# A Nanobody on the Strand Face of a BFN Domain-Containing Protein

The surface at issue is a patch of neighboring strands on a BFN domain-containing protein from Candidatus Rokubacteria bacterium. It has two characters. One side is greasy, lined with leucine, valine, alanine and proline; the other is charged, with two glutamates near an arginine. A nanobody covers this patch, mainly with its first two binding loops, CDR1 and CDR2, helped by CDR3 and a few framework residues.

Structures and binding outcomes alike are computed from models of the target and binder together; nothing here was measured. Numbering runs sequentially along each chain.

Target sequence: MDAPVSSKAAPAKMVHFLADLLTELRVPGTLVAVEVEDASYRVTLALAERGLAVYPLSAWDVSRSLRGDPAAREALGRTLARLVAGTAG

Starting nanobody sequence: QVQLVESGGGLVQPGGSLRLSCVASGFTDDNYVDNWFRQAPGKEREFVAGVSSGGDGIYYADSVKGRFTVSRDDAKNTVYLQMNSLKPEDTGVYYCKRDWVVRIDHLWGQGTQVTVSS

The predicted pose of the binder on its target:
């Protein structure tokens, strides 16, 4: 019997994929953690003097992007760009 | 409503230790980070350490790495900052700040004074 839903660290392959994607999109900050909960990933970035910030990403889009779906990859990139720009604000 | 209260500050000798607490109360999202910042007189506020709500996202400023440890106790809705090997440079008001994504919002505590002096 599993405990109630809680977040957990994402698989290393997923972490590496997201780190590469963030670099490709020139998203500022350092990837600190990727956590999974239900249908989403929580991507935590260190934004220098701004500290840590957390961004939710759809697990569906992340999984499809990892498998090479261009529409999912584009959607994920646009989401990240908007979220980070809002945080930098 | 949502509130953050820091405690545990005080006067300590160089090389000493302090443990700061930040107690959160009120309603909150499952997706947030808690950051510790500090501000010395006449200086800008600087990041010290942070932890994500899931606990796996932990990051330290270079100036405190190896000396400070951030942690959380979810049962008590509390974030801790264990400060060891304290130096006079660590003197300042320490603030906790919670950022959450649902509202793209944040909350600051009122701060707790830490003074490291002989």
């Amino acid at each position: 019997m599993d405990a109630p839903v809680s977040s957990k660290a994402a698989p290393a392959k997923m972490v590496h994929f997201l780190a590469d994607l963030l670099t490709e999109l020139r998203v500022p900050g350092t990837l600190v953690a990727v956590e999974v909960e239900d249908a989403s990933y929580r991507v935590t970035l260190a934004l220098a003097e701004r500290g840590l910030a957390v961004y939710p990403l759809s697990a569906w889009d992340v999984s499809r992007s990892l498998r090479g779906d261009p529409a999912a990859r584009e959607a994920l990139g646009r989401t990240l760009a908007r979220l980070v720009a809002g945080t930098a604000g | 409503q949502v509130q953050l209260v820091e405690s545990g500050g005080g006067l300590v000798q160089p090389g000493g230790s302090l443990r700061l607490s930040c107690v959160a109360s009120g309603f909150t999202d499952d997706n947030y980070v808690d950051n510790w910042f500090r501000q010395a007189p006449g200086k800008e506020r600087e990041f010290v350490a942070g932890v994500s709500s899931g606990g796996d996202g932990i990051y330290y400023a270079d100036s405190v790495k190896g000396r400070f440890t951030v942690s959380r106790d979810d049962a008590k809705n509390t974030v801790y900052l264990q400060m060891n090997s304290l130096k006079p440079e660590d003197t300042g008001v320490y603030y906790c700040k919670r950022d959450w994504v649902v509202r793209i919002d944040h909350l600051w505590g009122q701060g707790t004074q830490v003074t490291v002096s002989s």

In the starting model, CDR1 residues Val33 and Asn35 sit against the greasy side, where Asn35 hydrogen-bonds to the backbone of target Leu52. Tyr59, at the end of CDR2, packs on target Ala46 and Leu52, and Val101 in CDR3 packs on target Val54 and Pro56. On the charged side, Asn31 and Ser53 hydrogen-bond to target Arg42 and Ser52 to target Glu35. Two binder aspartates lie close to glutamates of like charge: Asp30 near target Glu37, and Asp56 near target Glu35.

Each design below is compared with the template, the best design so far.

## 1. D99I

The D99I variant's affinity probably stays level with the template's. Asp99, in CDR3, only grazes target Leu52, and Ile99 touches Leu52 and Ala53 just as lightly. A greasy side chain should suit these neighbors, but the contact is perhaps too slight to matter. The template is unchanged.

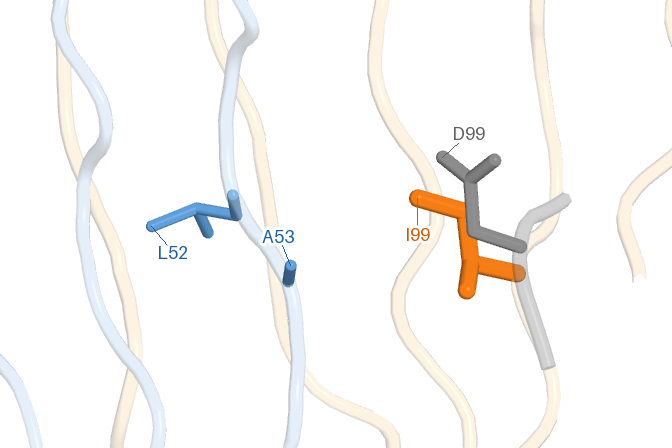
Close-up of D99I, with the old side chain gray, the new one orange, and target residues Leu52 and Ala53 blue. Throughout, dashed lines are the polar contacts of just the one model drawn; a bond that most other predictions lack is treated as absent in the text.

## 2. G57N

Where G57N is made, this binder's affinity is predicted to be preserved. Gly57, in CDR2, has no side chain and lies lightly against several strand residues, including target Ala33 and Glu35. Asn57 hydrogen-bonds to Glu35, while Tyr59 loses its packing on target Leu52. The gain and the loss may offset each other. The template stays as it was.

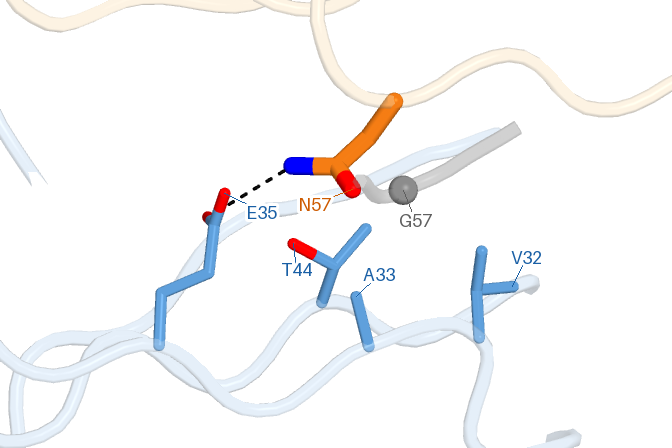
Close-up of G57N, showing target residues Val32, Ala33, Glu35 and Thr44.

## 3. S52D/G55F

Following S52D/G55F, this binder is predicted to bind the target less tightly. Both positions are in CDR2. In the template, Ser52 hydrogen-bonds to target Glu35 and Gly55 lies lightly beside the same residue. The model gives no reliable placement for the variant, so its contacts cannot be read. Asp52 would bring negative charge toward a glutamate, a plausible handicap, but the two mutations are not separated. Neither is kept.

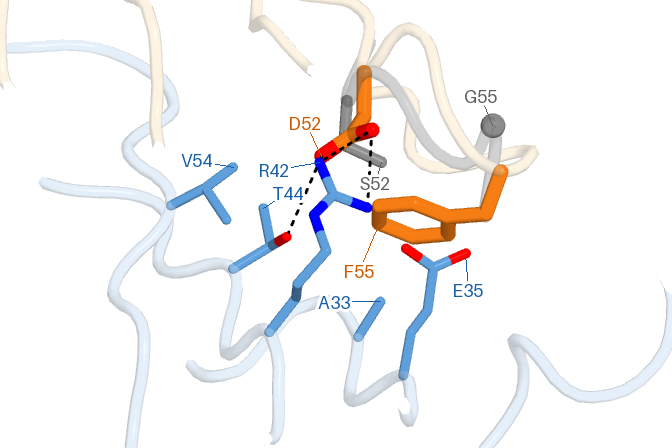
Close-up of S52D/G55F, showing target residues Ala33, Glu35, Arg42, Thr44 and Val54.

## 4. G54R/I58T

G54R/I58T on the target: probable impairment. Gly54, in CDR2, lies loosely among target Ser7, Glu35 and Arg42, while Ile58, farther along the loop, brushes target Val32. The variant's pose is too uncertain to interpret. Threonine is more polar than isoleucine and may suit Val32 less well, but this pair cannot show which mutation is responsible. The template carries on without them.

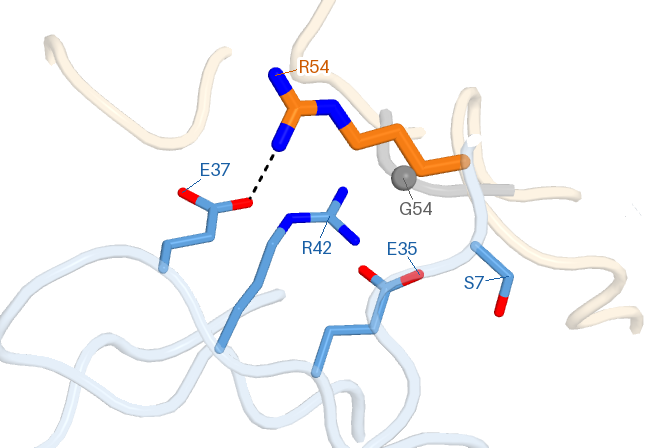
Close-up of G54R in the G54R/I58T design, showing target residues Ser7, Glu35, Glu37 and Arg42.

## 5. S53G

Under S53G, the predicted affinity of this binder does not move. Ser53, in CDR2, hydrogen-bonds to target Arg42. Gly53 has no side chain to do so and makes no lasting contact, and Asn31 also stops packing on Arg42. The prediction suggests that the serine's bond contributes little. The template keeps Ser53.

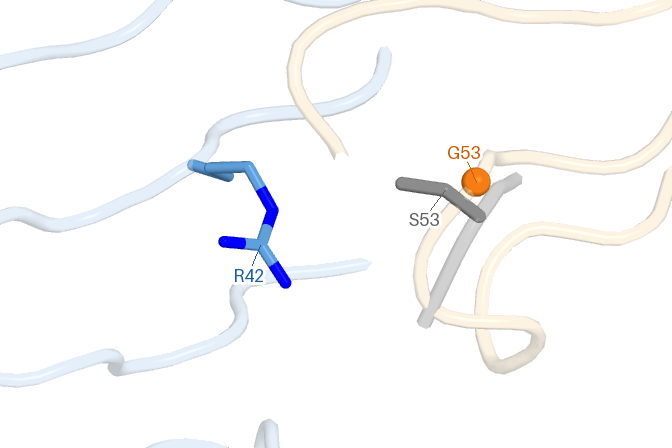
Close-up of S53G, showing target residue Arg42.

## 6. G54R/I104Q

The G54R/I104Q variant's affinity probably rises above the template's. Where Gly54 made only light contacts, Arg54 forms a salt bridge with target Glu37 and packs on target Arg42, despite the like charge there. In CDR3, Ile104 touches nothing, and Gln104 merely grazes target Leu83. Some packing by Asn31, Phe47 and Tyr59 is lost. The new salt bridge is the likeliest source of the gain, though the pair was not split. Both mutations enter the template.

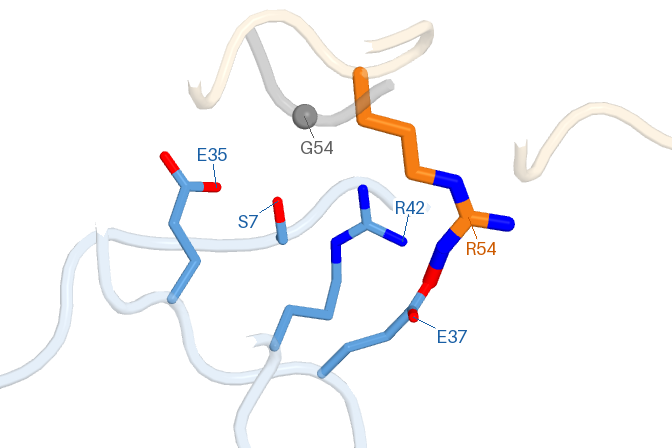
Close-up of G54R in the G54R/I104Q design, showing target residues Ser7, Glu35, Glu37 and Arg42.

## 7. V33L/K97S

Where V33L/K97S is made, this binder's affinity is predicted to slip badly. Val33, in CDR1, packs on target Leu52 and Val54; Lys97, in CDR3, lightly touches target Gly89. No dependable pose emerges for the variant. Leucine is as greasy as valine but larger, so it may fit poorly here, though K97S could share the blame. The template is unchanged.

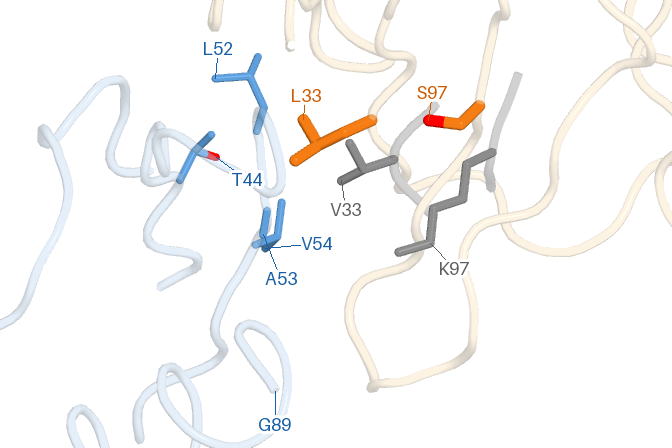
Close-up of V33L/K97S, showing target residues Thr44, Leu52, Ala53, Val54 and Gly89.

## 8. S52T/D56G

Following S52T/D56G, this binder is predicted to bind the target more tightly. In CDR2 of the template, Ser52 makes only glancing contact with target Arg42 and Leu52, while Asp56 sits against like-charged target Glu35 and forms a salt bridge with Arg42. Thr52 packs on Leu52, and Gly56 hydrogen-bonds to Glu35 through its backbone. Relief from the repulsion at Glu35 may outweigh the lost salt bridge, but the two mutations were made together. Both are carried forward.

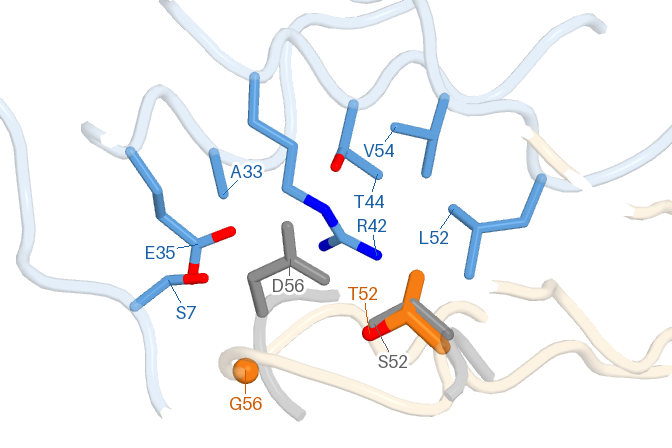
Close-up of S52T/D56G, showing target residues Ser7, Ala33, Glu35, Arg42, Thr44, Leu52 and Val54.

## 9. Y32K/S53L

Y32K/S53L on the target: probable impairment. Tyr32, in CDR1, lightly touches target Arg42, and Lys32 makes no stable contact. In CDR2, Ser53 skims target Pro4 and Arg42; Leu53 keeps only the touch on Arg42. Tyr59 gains packing on target Leu52, but Gly56 loses its backbone bond to target Glu35. Lysine beside an arginine is a likely mismatch of charge, although S53L may also contribute. The template keeps Tyr32 and Ser53.

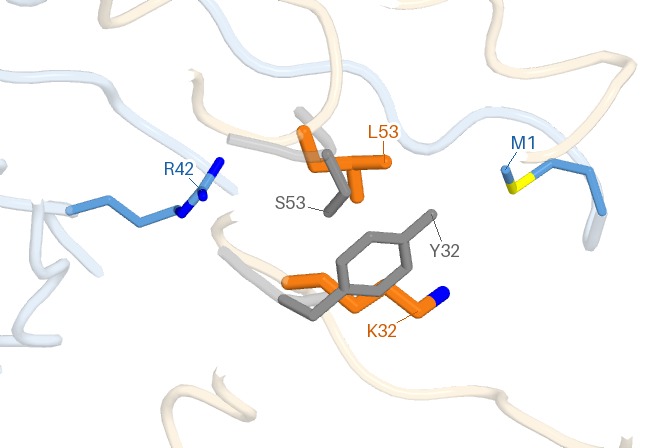
Close-up of Y32K/S53L, showing target residues Met1 and Arg42.

## 10. R54I/G55H

Under R54I/G55H, the predicted affinity of this binder moves sharply downward. Arg54 holds a salt bridge with target Glu37 and also engages target Val5 and Arg42; Ile54 holds nothing steadily. Next to it in CDR2, His55 packs on and hydrogen-bonds to target Glu35, where Gly55 had made only faint contact. The pose shifts, and both the Asn31 bond to Arg42 and the Gly56 backbone bond to Glu35 disappear. Isoleucine has no charge to offer Glu37, which probably hurts, but the effect of G55H is not isolated. Neither mutation is kept.

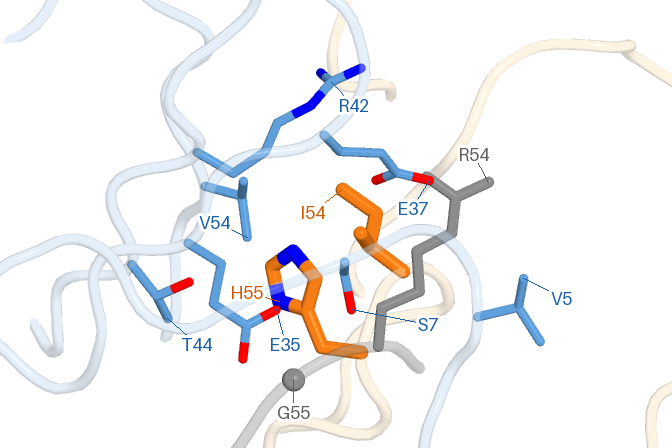
Close-up of R54I/G55H, showing target residues Val5, Ser7, Glu35, Glu37, Arg42, Thr44 and Val54.

## 11. D30S

The D30S variant's affinity probably stays level with the template's. Asp30, in CDR1, grazes target Val5, and Ser30 grazes target Asp2 instead. One faint contact replaces another, so it is reasonable that little changes. The template retains Asp30.

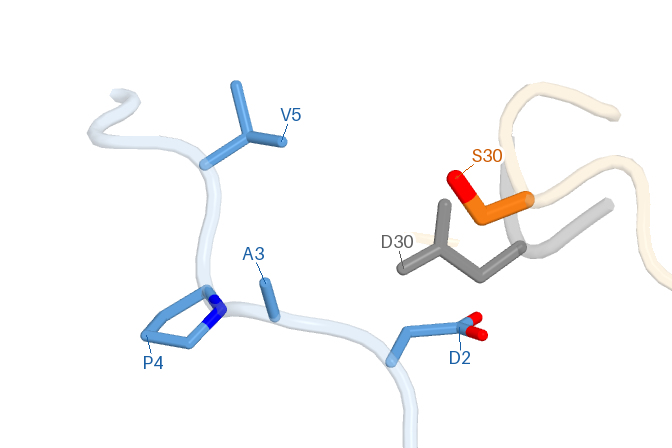
Close-up of D30S, showing target residues Asp2, Ala3, Pro4 and Val5.

## 12. D30V/N31W

Where D30V/N31W is made, this binder's affinity is predicted to slip. Both residues are in CDR1. Val30 loses the light touch on target Val5. Asn31 gives up its hydrogen bond to target Arg42, and Trp31 instead packs on target Glu35, Glu37 and Arg42 and hydrogen-bonds to Glu37. The pose shifts, and Thr52 and Tyr59 gain packing. The contacts look richer, so they do not explain the loss. The template is unchanged.

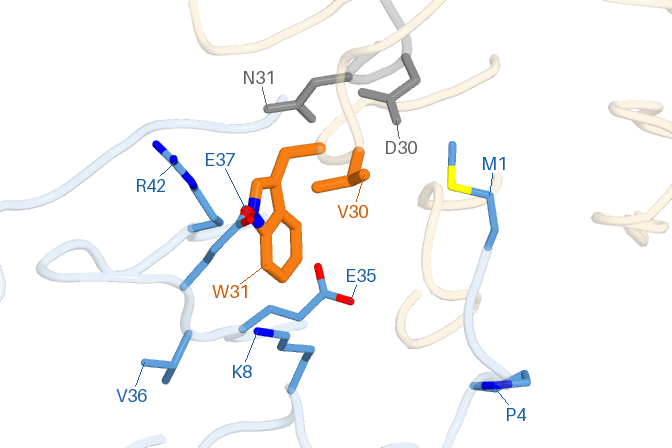
Close-up of D30V/N31W, showing target residues Met1, Pro4, Lys8, Glu35, Val36, Glu37 and Arg42.

## 13. D30Q/N35H

Following D30Q/N35H, this binder is predicted to bind the target less tightly. Gln30 makes no steady contact. In the middle of the interface, His35 repeats what Asn35 did, packing on target Gly51 and Leu52 and bonding to the Leu52 backbone. Yet the pose shifts: Phe37 leaves target Arg50 and Val101 leaves target Val54, while Thr52, Ser53 and Tyr59 gain contacts. Histidine's larger size may force the shift, though the mutations came together. Both are dropped.

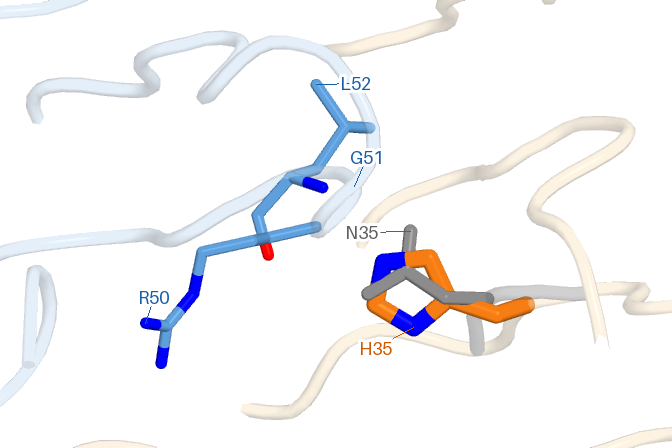
Close-up of N35H in the D30Q/N35H design, showing target residues Arg50, Gly51 and Leu52.

## 14. R54Y

R54Y on the target: probable wash. Tyr54 gives up Arg54's salt bridge with target Glu37, and the binder settles into a different pose. There Tyr54 packs on target Ala33 and Glu35 and hydrogen-bonds to target Thr44. An aromatic side chain with a polar hydroxyl can apparently compensate for the lost charge by making other contacts. The template keeps Arg54.

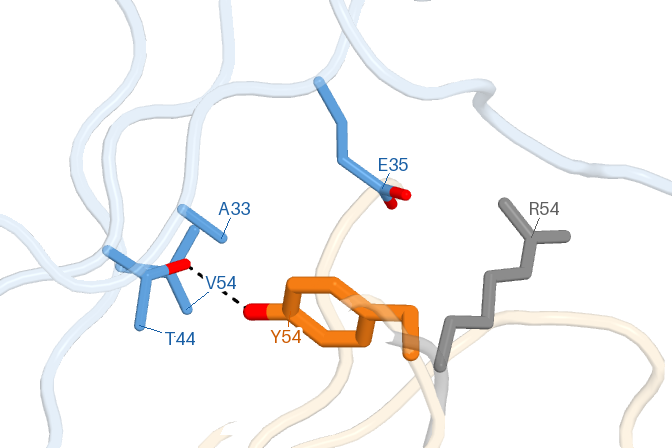
Close-up of R54Y, with the old binder laid onto the new pose, showing target residues Ala33, Glu35, Thr44 and Val54.

## 15. G50Y

Under G50Y, the predicted affinity of this binder moves far downward. Gly50, at the start of CDR2, just touches target Leu52. Tyr50 packs on target Thr30 and Ala46 and hydrogen-bonds to Thr30 and to the backbone of Ala46, but the whole pose is different. A bulky ring in place of a bare glycine probably displaces the binder, and its new contacts do not make up for that. The template keeps Gly50.

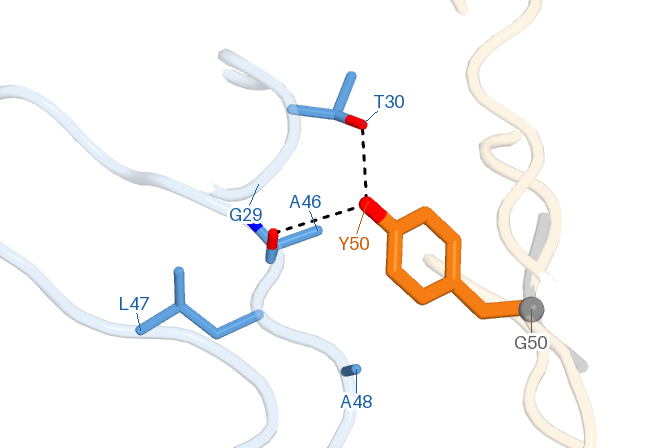
Close-up of G50Y, with the old binder laid onto the new pose, showing target residues Gly29, Thr30, Ala46, Leu47 and Ala48.

## 16. G57I

The G57I variant's affinity probably rises above the template's. Gly57 only brushes target Val32 and Leu52, whereas Ile57 packs on target Ala33 and Glu35. Tyr59 also gains packing on Leu52, while Gly56 loses its backbone bond to Glu35. A greasy side chain suits the alanine here, which may be why isoleucine helps where asparagine, tried on an earlier template, left affinity level. G57I joins the template.

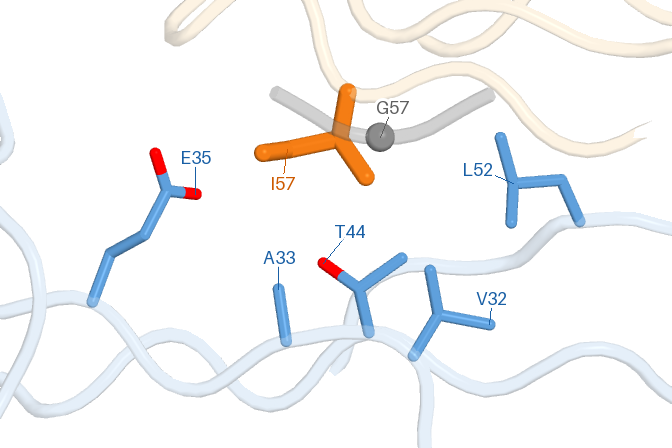
Close-up of G57I, showing target residues Val32, Ala33, Glu35, Thr44 and Leu52.

## 17. R54N/K97P

Where R54N/K97P is made, this binder's affinity is predicted to slip. Asn54 loses the salt bridge with target Glu37 and the packing on target Arg42, keeping only a faint touch on target Ser7. In CDR3, Pro97 loses Lys97's light contact with target Arg50. Phe37 and His106 gain some packing. Asparagine is shorter than arginine and uncharged, a likely reason for the decline, with K97P's share unknown. The template is unchanged.

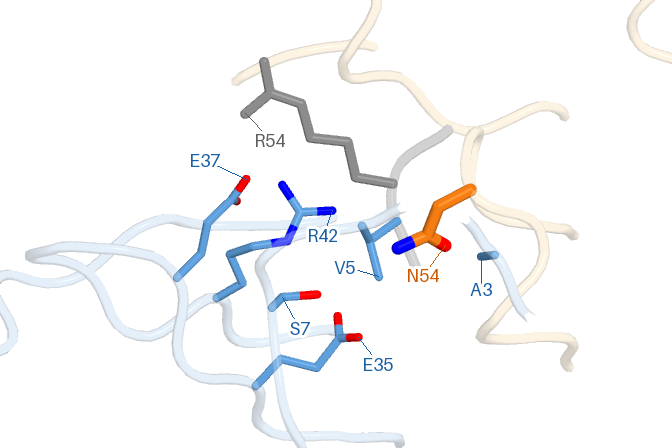
Close-up of R54N in the R54N/K97P design, showing target residues Ala3, Val5, Ser7, Glu35, Glu37 and Arg42.

## 18. N35R/I58Y

Following N35R/I58Y, this binder is predicted to bind the target much less tightly. Asn35 packs on target Gly51 and Leu52 and bonds to the Leu52 backbone; Ile58 lightly touches target Val32. The variant cannot be placed with confidence. Arginine is larger than asparagine and charged, so it probably fits badly at this central position, but I58Y may add to the damage. Neither is kept.

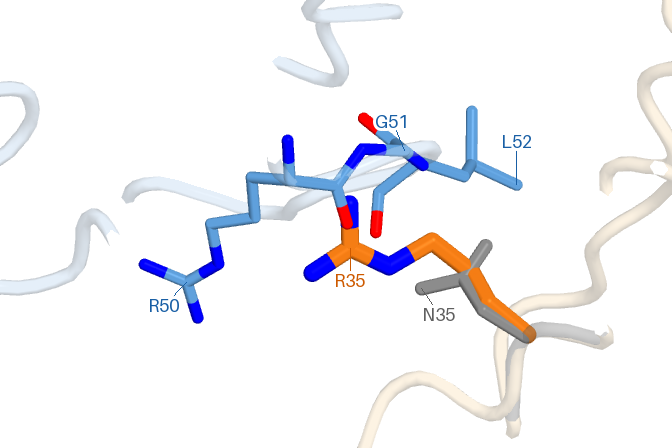
Close-up of N35R in the N35R/I58Y design, with the variant laid onto the earlier design's pose, showing target residues Arg50, Gly51 and Leu52.

## 19. R54L/V101A

R54L/V101A on the target: probable impairment. Leu54 still packs on target Arg42 but cannot form the salt bridge with target Glu37. In CDR3, Ala101 packs on target Tyr55 rather than on Val54 and Pro56, although neighboring Val102 picks up Pro56. Asn31 loses its bond to Arg42. The missing charge and the smaller greasy side chain could each contribute. The template stands.

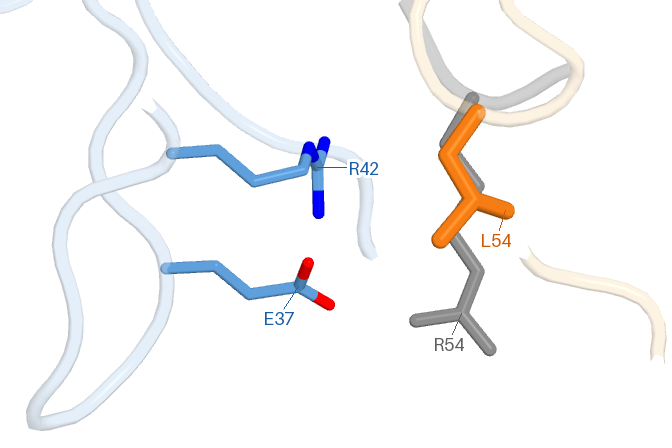
Close-up of R54L in the R54L/V101A design, showing target residues Glu37 and Arg42.

## The final design

The best design is the template left by G57I. It carries S52T, G54R, D56G, G57I and I104Q, and is predicted to bind far better than the starting nanobody. In its model, which is a confident one, Asp99 also forms a salt bridge with target Arg50.

Final nanobody sequence: QVQLVESGGGLVQPGGSLRLSCVASGFTDDNYVDNWFRQAPGKEREFVAGVTSRGGIIYYADSVKGRFTVSRDDAKNTVYLQMNSLKPEDTGVYYCKRDWVVRQDHLWGQGTQVTVSS

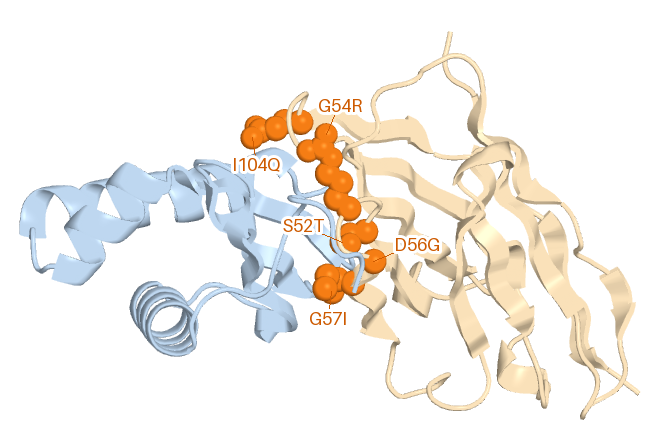
The whole final complex, with the target pale blue, the binder pale orange, and the side chains that differ from the start shown as orange spheres.

## What this target wants from a binder

The predictions favor a binder that matches both halves of the patch. Against target Leu52, Val54 and Pro56, they favor compact, greasy side chains at positions 33 and 101, with Tyr59 alongside. Asn35 belongs at the center, bonded to the Leu52 backbone; the designs with histidine or arginine there do worse, though each carried a second mutation. Position 50 is best left as glycine, since tyrosine alone is predicted to be very costly.

On the charged side, position 54 favors arginine, which can pair with target Glu37. Isoleucine, asparagine and leucine all appear in weaker designs, always with a partner mutation, and tyrosine alone holds level by adopting another pose. Arginine is no guarantee either, as its pairing with I58T shows. At position 57, isoleucine against target Ala33 is the clearest single gain.

Near target Glu35, the predictions advise against negative charge: the design that removes Asp56 improves and the one that introduces Asp52 declines, though neither effect is isolated. Positions 30 and 53 look forgiving, since D30S and S53G alone change little. Finally, new contacts are not proof of better binding. Tyr50, and Trp31 in its paired design, both gain them while predicted affinity falls, so a side chain must also leave the rest of the interface in place.